The binder covers a helical surface where small hydrophobic side chains and aromatic rings lie beside acidic and amide groups. This surface belongs to an RNA polymerase sigma factor 70 region 4 type 2 domain-containing protein from Mycoplasmatota, and the binder is a nanobody. All structures and binding effects described here are computed, and none has been measured.

Target sequence: MKDKKDIETVDYYVNLFEQYHNFLTQNQKQVFQLYFYEDLSYSEIAEVLATSRTAAYDTLKKCLNKLEKIASKM

Starting nanobody: QVQLQESGGGLVQAGGSLRLSCAVSGITFSDSMLYWYRQAPGKQRELVAIISSWGFRAYADSAKGRFTISRDNTKNTVYLQMDNLKPEDTAVYYCNARLGSDQYWGQGTQVTVSS

Predicted complex (target, then binder):
Amino acid sequence: MKDKKDIETVDYYVNLFEQYHNFLTQNQKQVFQLYFYEDLSYSEIAEVLATSRTAAYDTLKKCLNKLEKIASKM
Amino acid sequence: QVQLQESGGGLVQAGGSLRLSCAVSGITFSDSMLYWYRQAPGKQRELVAIISSWGFRAYADSAKGRFTISRDNTKNTVYLQMDNLKPEDTAVYYCNARLGSDQYWGQGTQVTVSS
Repeated sequence: MKDKKDIETVDYYVNLFEQYHNFLTQNQKQVFQLYFYEDLSYSEIAEVLATSRTAAYDTLKKCLNKLEKIASKM
Repeated sequence: QVQLQESGGGLVQAGGSLRLSCAVSGITFSDSMLYWYRQAPGKQRELVAIISSWGFRAYADSAKGRFTISRDNTKNTVYLQMDNLKPEDTAVYYCNARLGSDQYWGQGTQVTVSS
């Protein structure tokens, strides 16, 4: 799960998010939306949410892993 | 049943513009995610643009800054405005609608860009 935000990756995760966002924490939803819908960098997300760049990255990574895990069980 | 019909393709000179339309019937258009794909001869079909039911838009790198996807929920139509066209944009363009787990394809419209 690299930093590449090509259109195929955006489509994949946006579809998972629309299906399974109810299983995510509020913080995970916010970071996902800022990263994919608003196309912000991790630094920009950190500024918006008053957190660190590392925390934004870790939150997104956990979010995407959770979406993938839920999708694999469905 | 569900029908997707593309129109607006044709022959255009490099640097020109075309607007593609895709009329959709038989599904709840306003709830659907809409896509434009293209396939050039001898190449794999590639995703060009996405528009969600709430207006989120995304584009392939090859289309950014030149193409604009839009939708009109009152006409059940998705559009692709293509500006500053290049010969490498020559392809059959397909619209695609996704509603839940279901996916529907049009038959395609040819776009040919001459130098």

Numbering runs sequentially along each chain, with no antibody scheme. At the start, binder Y35 and R98 make polar contacts with target D11 and N15, while binder L47, I50, W54 and F56 supply packing. Each variant is built from, and compared with, the best design so far, called the template. Substitutions are always in the binder.

## Variant 1

Problem: Is a gain, a loss or no change in binding predicted from Y35F/F56Y?

Solution: A large loss. Y35F removes the hydroxyl from a CDR1 residue that hydrogen-bonds to target D11 and N15, while F56Y adds one to a CDR2 ring resting on target V10 and Y37. The variant has no reliable modelled placement. Losing those bonds is a plausible cause, but neither substitution is tested alone.

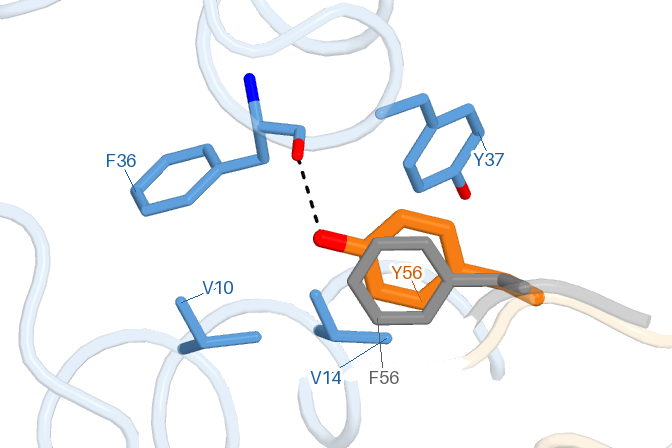
F56Y, with the old side chain gray, the new one orange, and target V10, V14, F36 and Y37 blue. Here and below, any dashes link polar atoms that lie close in one sampled model; the text follows the consensus of the predictions, so the two can differ.

## Variant 2

Problem: Would Y59H/R98D make a stronger or a weaker predicted binder?

Solution: Much weaker, it seems. Binder Y59 only grazes target I7, but R98 in CDR3 forms a salt bridge with target D11 and a hydrogen bond with N15. An aspartate here may repel the acidic surface, which would help explain why no convincing complex emerges.

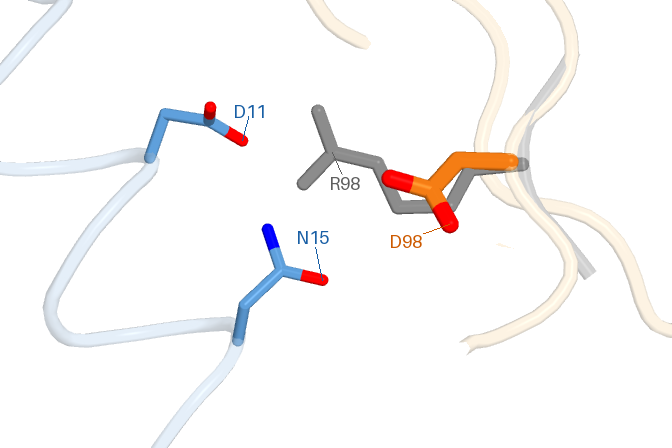
R98D overlaid on the template's pose, beside target D11 and N15.

## Variant 3

Problem: Estimate whether F56Y/Y59N improves, impairs or maintains predicted binding.

Solution: It likely impairs it. The ring against target V10 and Y37 gains a hydroxyl, and the tyrosine at the edge of target I7 becomes a small amide. The resulting pose is uncertain, so contacts cannot show which change matters.

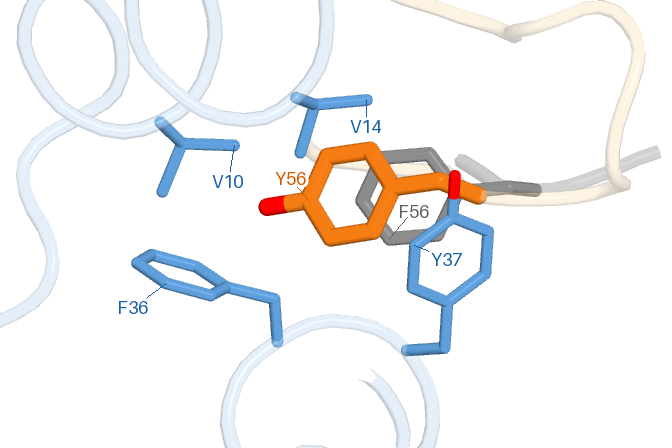
F56Y beside target V10, V14, F36 and Y37.

## Variant 4

Problem: Gain, loss or no change in modelled binding from M33Q/F56L?

Solution: Gain. Binder M33 in CDR1 hardly reaches target V14 and N15, whereas glutamine hydrogen-bonds to target E18. Leucine keeps the phenylalanine's contacts with target V10 and Y37 and adds V14 and F36, suggesting a better fit to this hydrophobic patch. Binder W54 also gains packing against target F17 and H21 and a backbone hydrogen bond to E18. The pair shares the credit and enters the template.

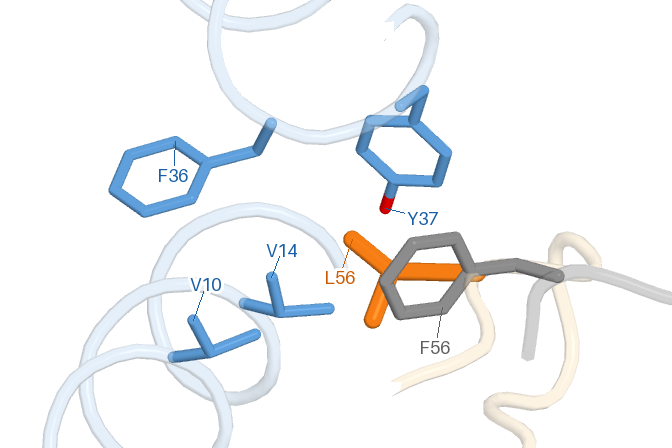
F56L among target V10, V14, F36 and Y37.

## Variant 5

Problem: Is Y35T/I50W expected to be a stronger or a weaker candidate for binding?

Solution: Far weaker, it seems, with no dependable pose. Binder Y35 hydrogen-bonds to target D11, and binder I50 lies against target I7 and D11. Threonine may be too short to keep the bond, and tryptophan too bulky for the isoleucine's space.

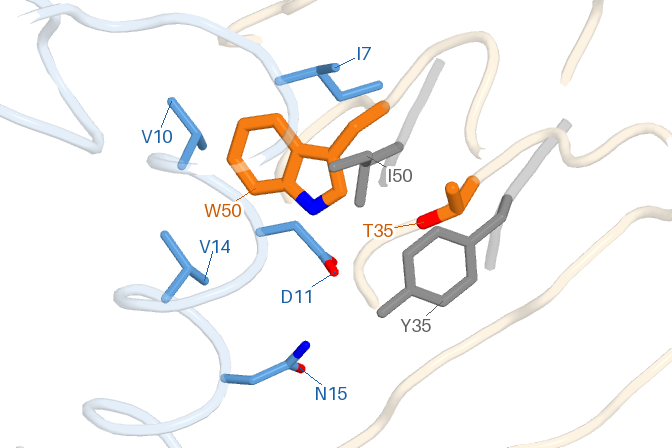
Y35T/I50W with target I7, V10, D11, V14 and N15.

## Variant 6

Problem: Does Q33D/W54K improve, impair or maintain computed binding?

Solution: It likely impairs it severely, and the binder cannot be placed with confidence. Aspartate puts a negative charge where glutamine bonded to target E18, inviting repulsion. Lysine removes the broad ring covering target F17, E18, H21 and Y37. Either could contribute.

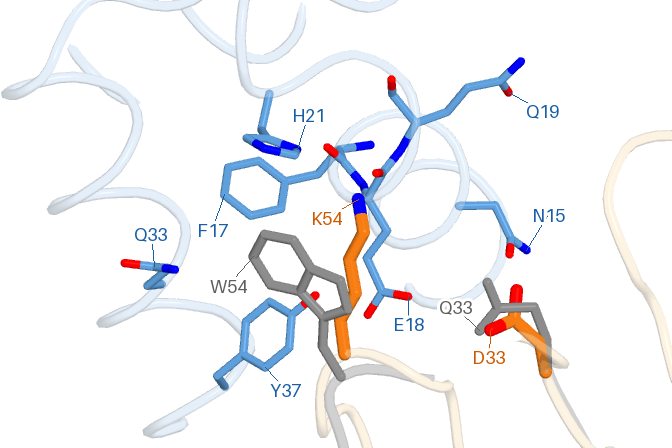
Q33D/W54K overlaid on the template's pose, near target N15, F17, E18, H21 and Y37.

## Variant 7

Problem: Should Y35R/W54M bring a predicted gain, a loss or no change?

Solution: A gain. Arginine replaces the tyrosine's hydrogen bond to target D11 with a salt bridge. Methionine gives up target H21 but retains packing with F17, E18 and Y37, along with the backbone bond to E18. Binder Q33 now meets target N15, and framework L47 meets target E8 and D11. Charge pairing is an appealing explanation, though it is not isolated. Both substitutions are carried forward.

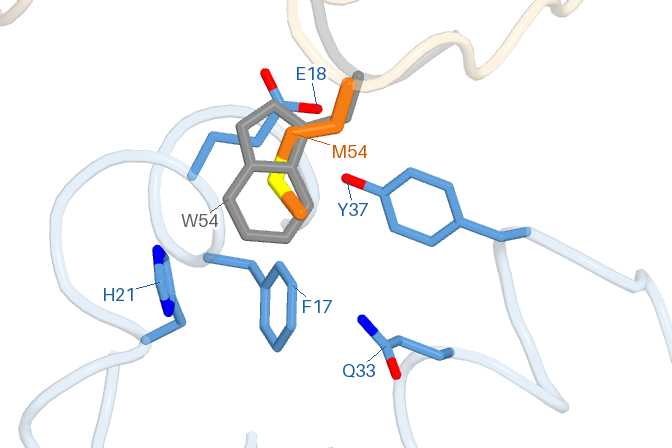
W54M beside target F17, E18, H21 and Y37.

## Variant 8

Problem: Would Q33R/L56F be a stronger or a weaker binder in the model?

Solution: Much weaker, it seems. Arginine keeps contact with target N15, adds a hydrogen bond to it and reaches E18, while phenylalanine touches the same residues as leucine. These local contacts do not explain the drop. Elsewhere, binder I50 leaves target V10 and binder M54 loses its backbone bond to target E18, so the larger side chains may shift the interface.

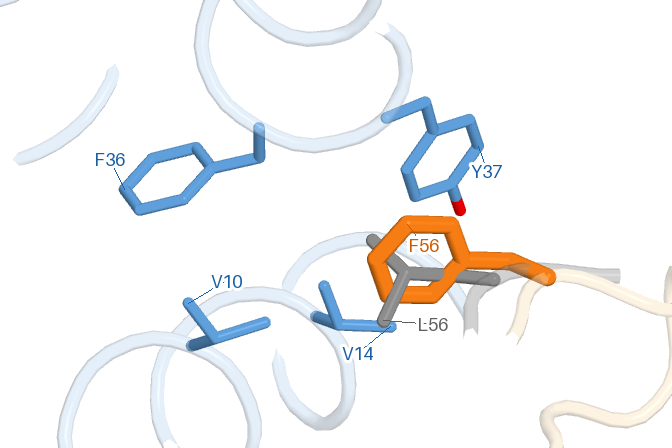
L56F among target V10, V14, F36 and Y37.

## Variant 9

Problem: Estimate whether L56P improves, impairs or maintains modelled binding.

Solution: It likely impairs it greatly. Leucine spans target V10, V14, F36 and Y37, but proline reaches only Y37. Binder I50 also loses target I7, and the backbone bond from binder M54 to target E18 disappears. Proline probably both underfills the patch and distorts CDR2.

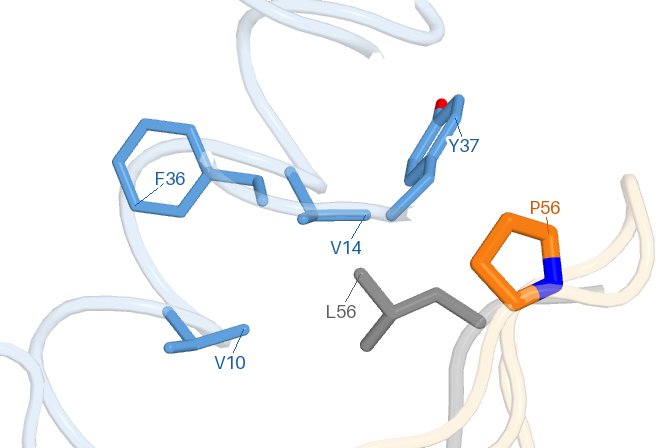
L56P with target V10, V14, F36 and Y37.

## Variant 10

Problem: Gain, loss or no change in predicted binding from M54H/G100Y?

Solution: A large loss. Histidine hydrogen-bonds to target E18 but lacks the methionine's backbone bond and its packing with target F17 and Y37. Tyrosine rests on target Q19, which the CDR3 glycine only brushed, and binder L56 loses target V10. Reduced hydrophobic contact or a less flexible CDR3 may outweigh the new interactions.

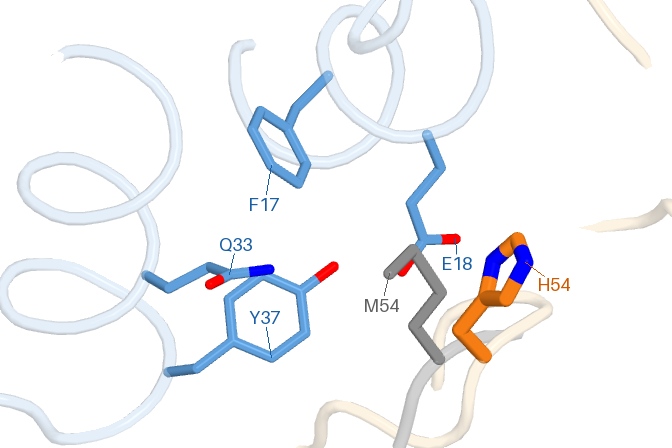
M54H near target F17, E18 and Y37.

## Variant 11

Problem: Is L56M predicted to make a stronger or a weaker candidate?

Solution: Weaker, it seems. Methionine still touches target V10, V14 and Y37 but misses F36, and binder I50 loses target I7. Both side chains are hydrophobic, so leucine's branched shape probably fits better here.

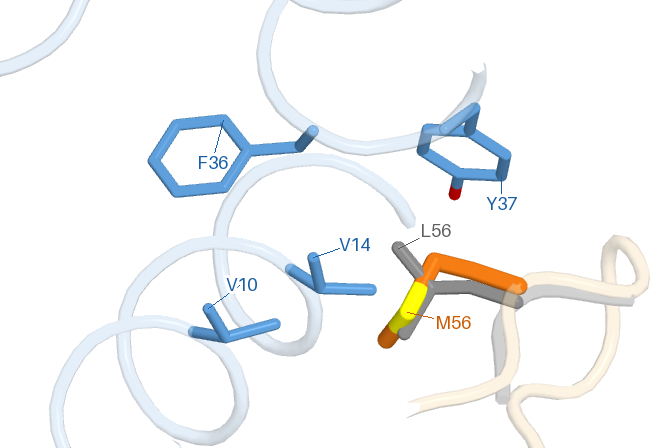
L56M beside target V10, V14, F36 and Y37.

## Variant 12

Problem: Is S52D expected to improve, impair or maintain binding?

Solution: It likely impairs it sharply, leaving no trustworthy pose. Binder S52 in CDR2 hydrogen-bonds to target E18. Its hydroxyl can donate that bond, whereas a charged aspartate cannot and presumably repels the glutamate.

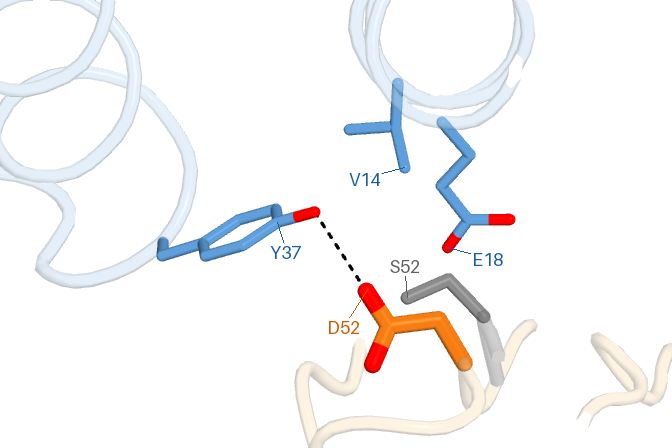
S52D with target V14, E18 and Y37.

## Variant 13

Problem: Does M54S/L56Y give a computed gain, a loss or no change?

Solution: Essentially no change, so the template stays. Serine gives up the methionine's packing but keeps the backbone bond to target E18 and adds a side-chain one. Tyrosine lies against target V10, V14 and Y37 and hydrogen-bonds to the F36 backbone. Binder Q33 also gains bonds to target D11. The added polar contacts may offset the lost packing.

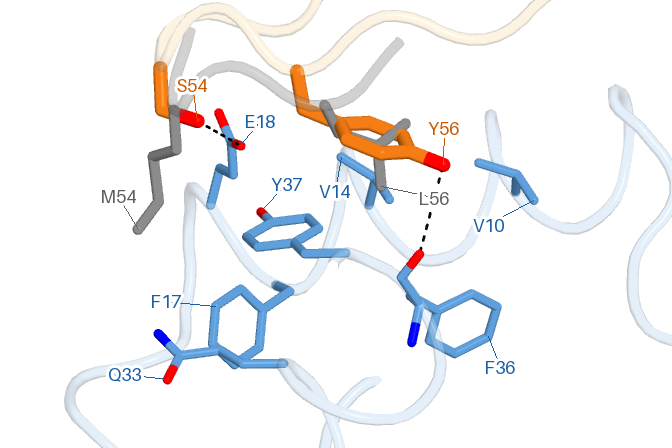
M54S/L56Y with target V10, V14, F17, E18, F36 and Y37.

## Variant 14

Problem: Would I50K/G100Y be a stronger or a weaker predicted binder?

Solution: Far weaker, it seems, and its placement is unresolved. Binder I50 sits against target I7, V10 and D11, where burying a lysine may be costly despite the nearby acid. G100Y, at the fringe of target N15 and Q19, also appears in variant 10 and may share the blame.

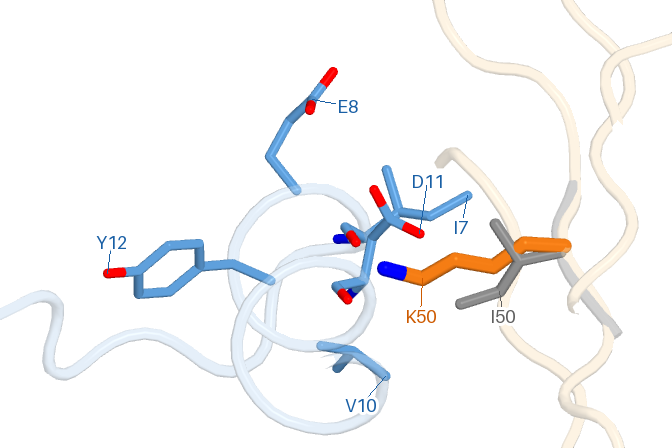
I50K overlaid on the template's pose, near target I7, E8, V10 and D11.

## Variant 15

Problem: Estimate whether R98L improves, impairs or maintains predicted binding.

Solution: It likely improves it. In this template, binder R98 no longer has its original salt bridge and simply leans on target N15. Leucine preserves that contact, and the charge may be dispensable now that binder R35 pairs with target D11. Binder Q33 gains hydrogen bonds to that aspartate's side chain and backbone, and the binder G100 backbone bonds to target N15. These apparently outweigh contacts lost between binder L47, S53 and M54 and target E8, E18 and F17, respectively. R98L joins the template.

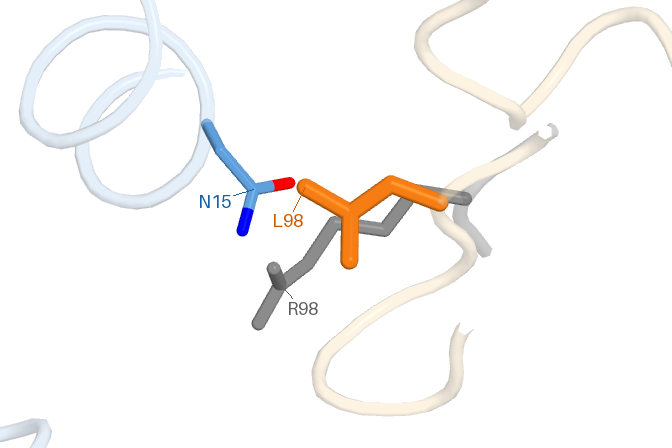
R98L beside target N15.

## Variant 16

Problem: Gain, loss or no change in expected binding from S52P/G100A?

Solution: A large loss. Proline trades the serine's bond to target E18 for contact with V14. Alanine loses the glycine's backbone bond to target N15 and only skims Q19. Binder S53 picks up a bond to target E18, but binder Q33 and L56 lose contacts, suggesting that the stiffer loops seat less well.

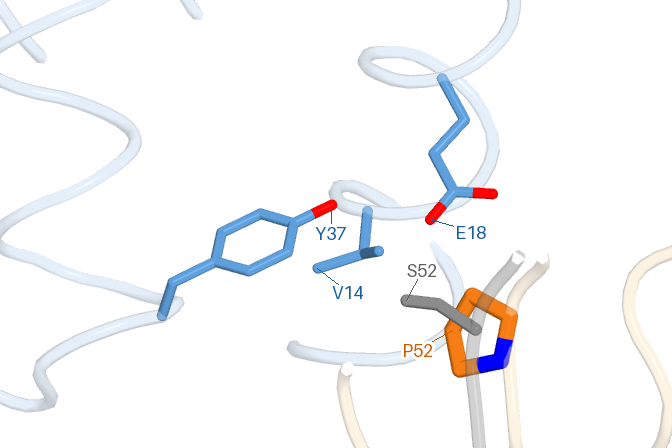
S52P near target V14, E18 and Y37.

## Variant 17

Problem: Is R35S/S52P modelled as a stronger or a weaker candidate?

Solution: Much weaker, it seems. Serine cannot form the salt bridge to target D11, and proline has no hydroxyl for target E18. Removing partners for both acids plausibly explains the lack of a settled pose.

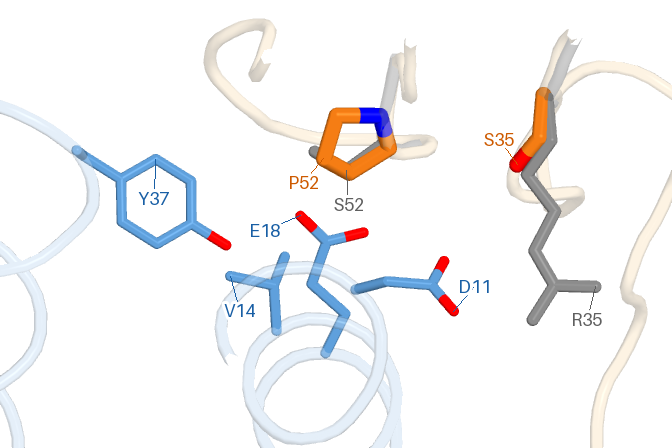
R35S/S52P overlaid on the template's pose, with target D11, V14, E18 and Y37.

## Variant 18

Problem: Does S52W/L98S improve, impair or maintain predicted binding?

Solution: It likely impairs it heavily. Tryptophan covers target V10, D11 and V14 and bonds to N15, but the bond to E18 is gone. Serine at binder position 98 makes no lasting contact, and binder Q33 loses its hold on target D11 and N15. The large ring may be displacing that glutamine.

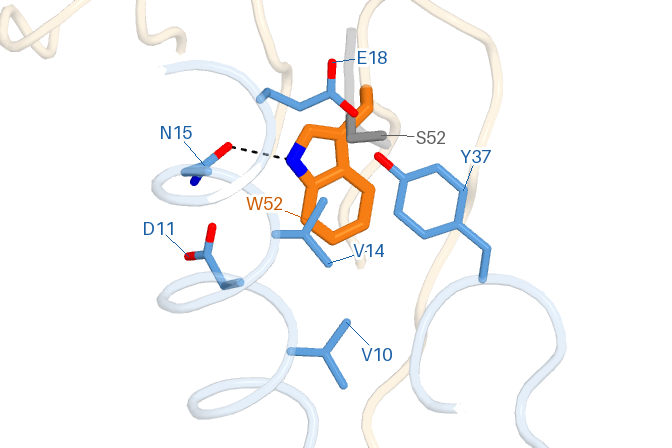
S52W among target V10, D11, V14, N15 and E18.

## Variant 19

Problem: Is a gain, a loss or no change predicted from A58S?

Solution: No appreciable change, and the template keeps alanine. Both small side chains rest against target V10, so the added hydroxyl appears tolerated without offering an advantage.

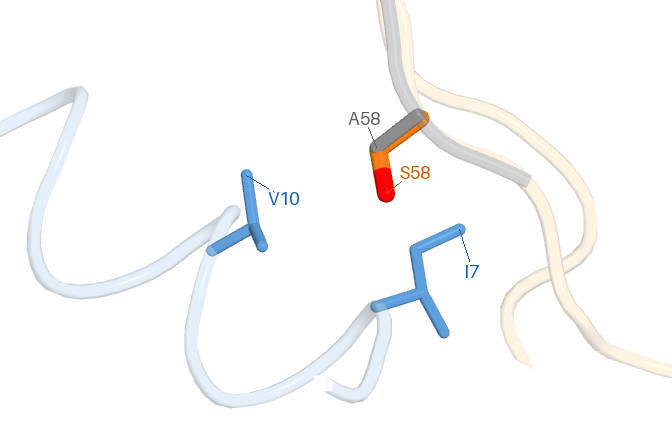
A58S beside target I7 and V10.

## What the predictions favor

The best design carries M33Q/Y35R/W54M/F56L/R98L. It is predicted to bind far better than the starting nanobody, and its interface is modelled with confidence.

Final sequence: QVQLQESGGGLVQAGGSLRLSCAVSGITFSDSQLRWYRQAPGKQRELVAIISSMGLRAYADSAKGRFTISRDNTKNTVYLQMDNLKPEDTAVYYCNALLGSDQYWGQGTQVTVSS

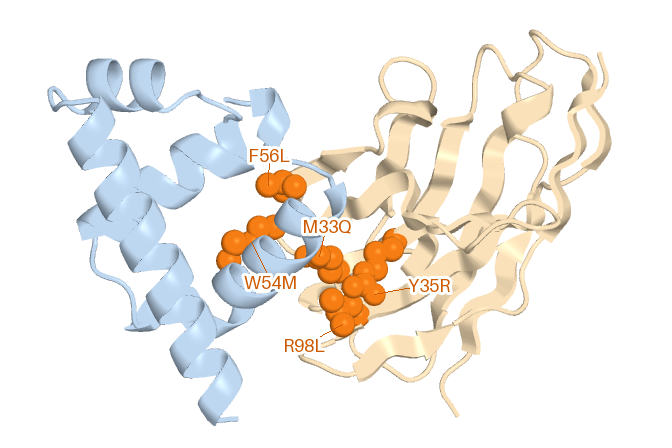
The final complex, with the target pale blue, the binder pale orange and side chains that differ from the start as orange spheres.

The predictions favor a binder that gives the target's acids complementary partners. Arginine at binder position 35 and glutamine at 33 engage target D11, while serine at 52 and the backbone at 53 and 54 hold target E18. Binder Q33, L98 and the G100 backbone meet target N15.

Beside this polar network, the predictions favor medium-sized aliphatic side chains: binder L47 and I50 over target I7, and binder L56 against target V14, F36 and Y37. Position 58 accepts alanine or serine. Methionine serves at 54, although serine there paired with tyrosine at 56 does about as well.

The clearest things to avoid are aspartate at 52 and proline or, less severely, methionine at 56. Paired substitutions also argue, with less certainty, against acids at 33 or 98, tryptophan or lysine at 50, proline or tryptophan at 52, side chains at 35 that cannot bond to target D11, and replacing the glycine at 100.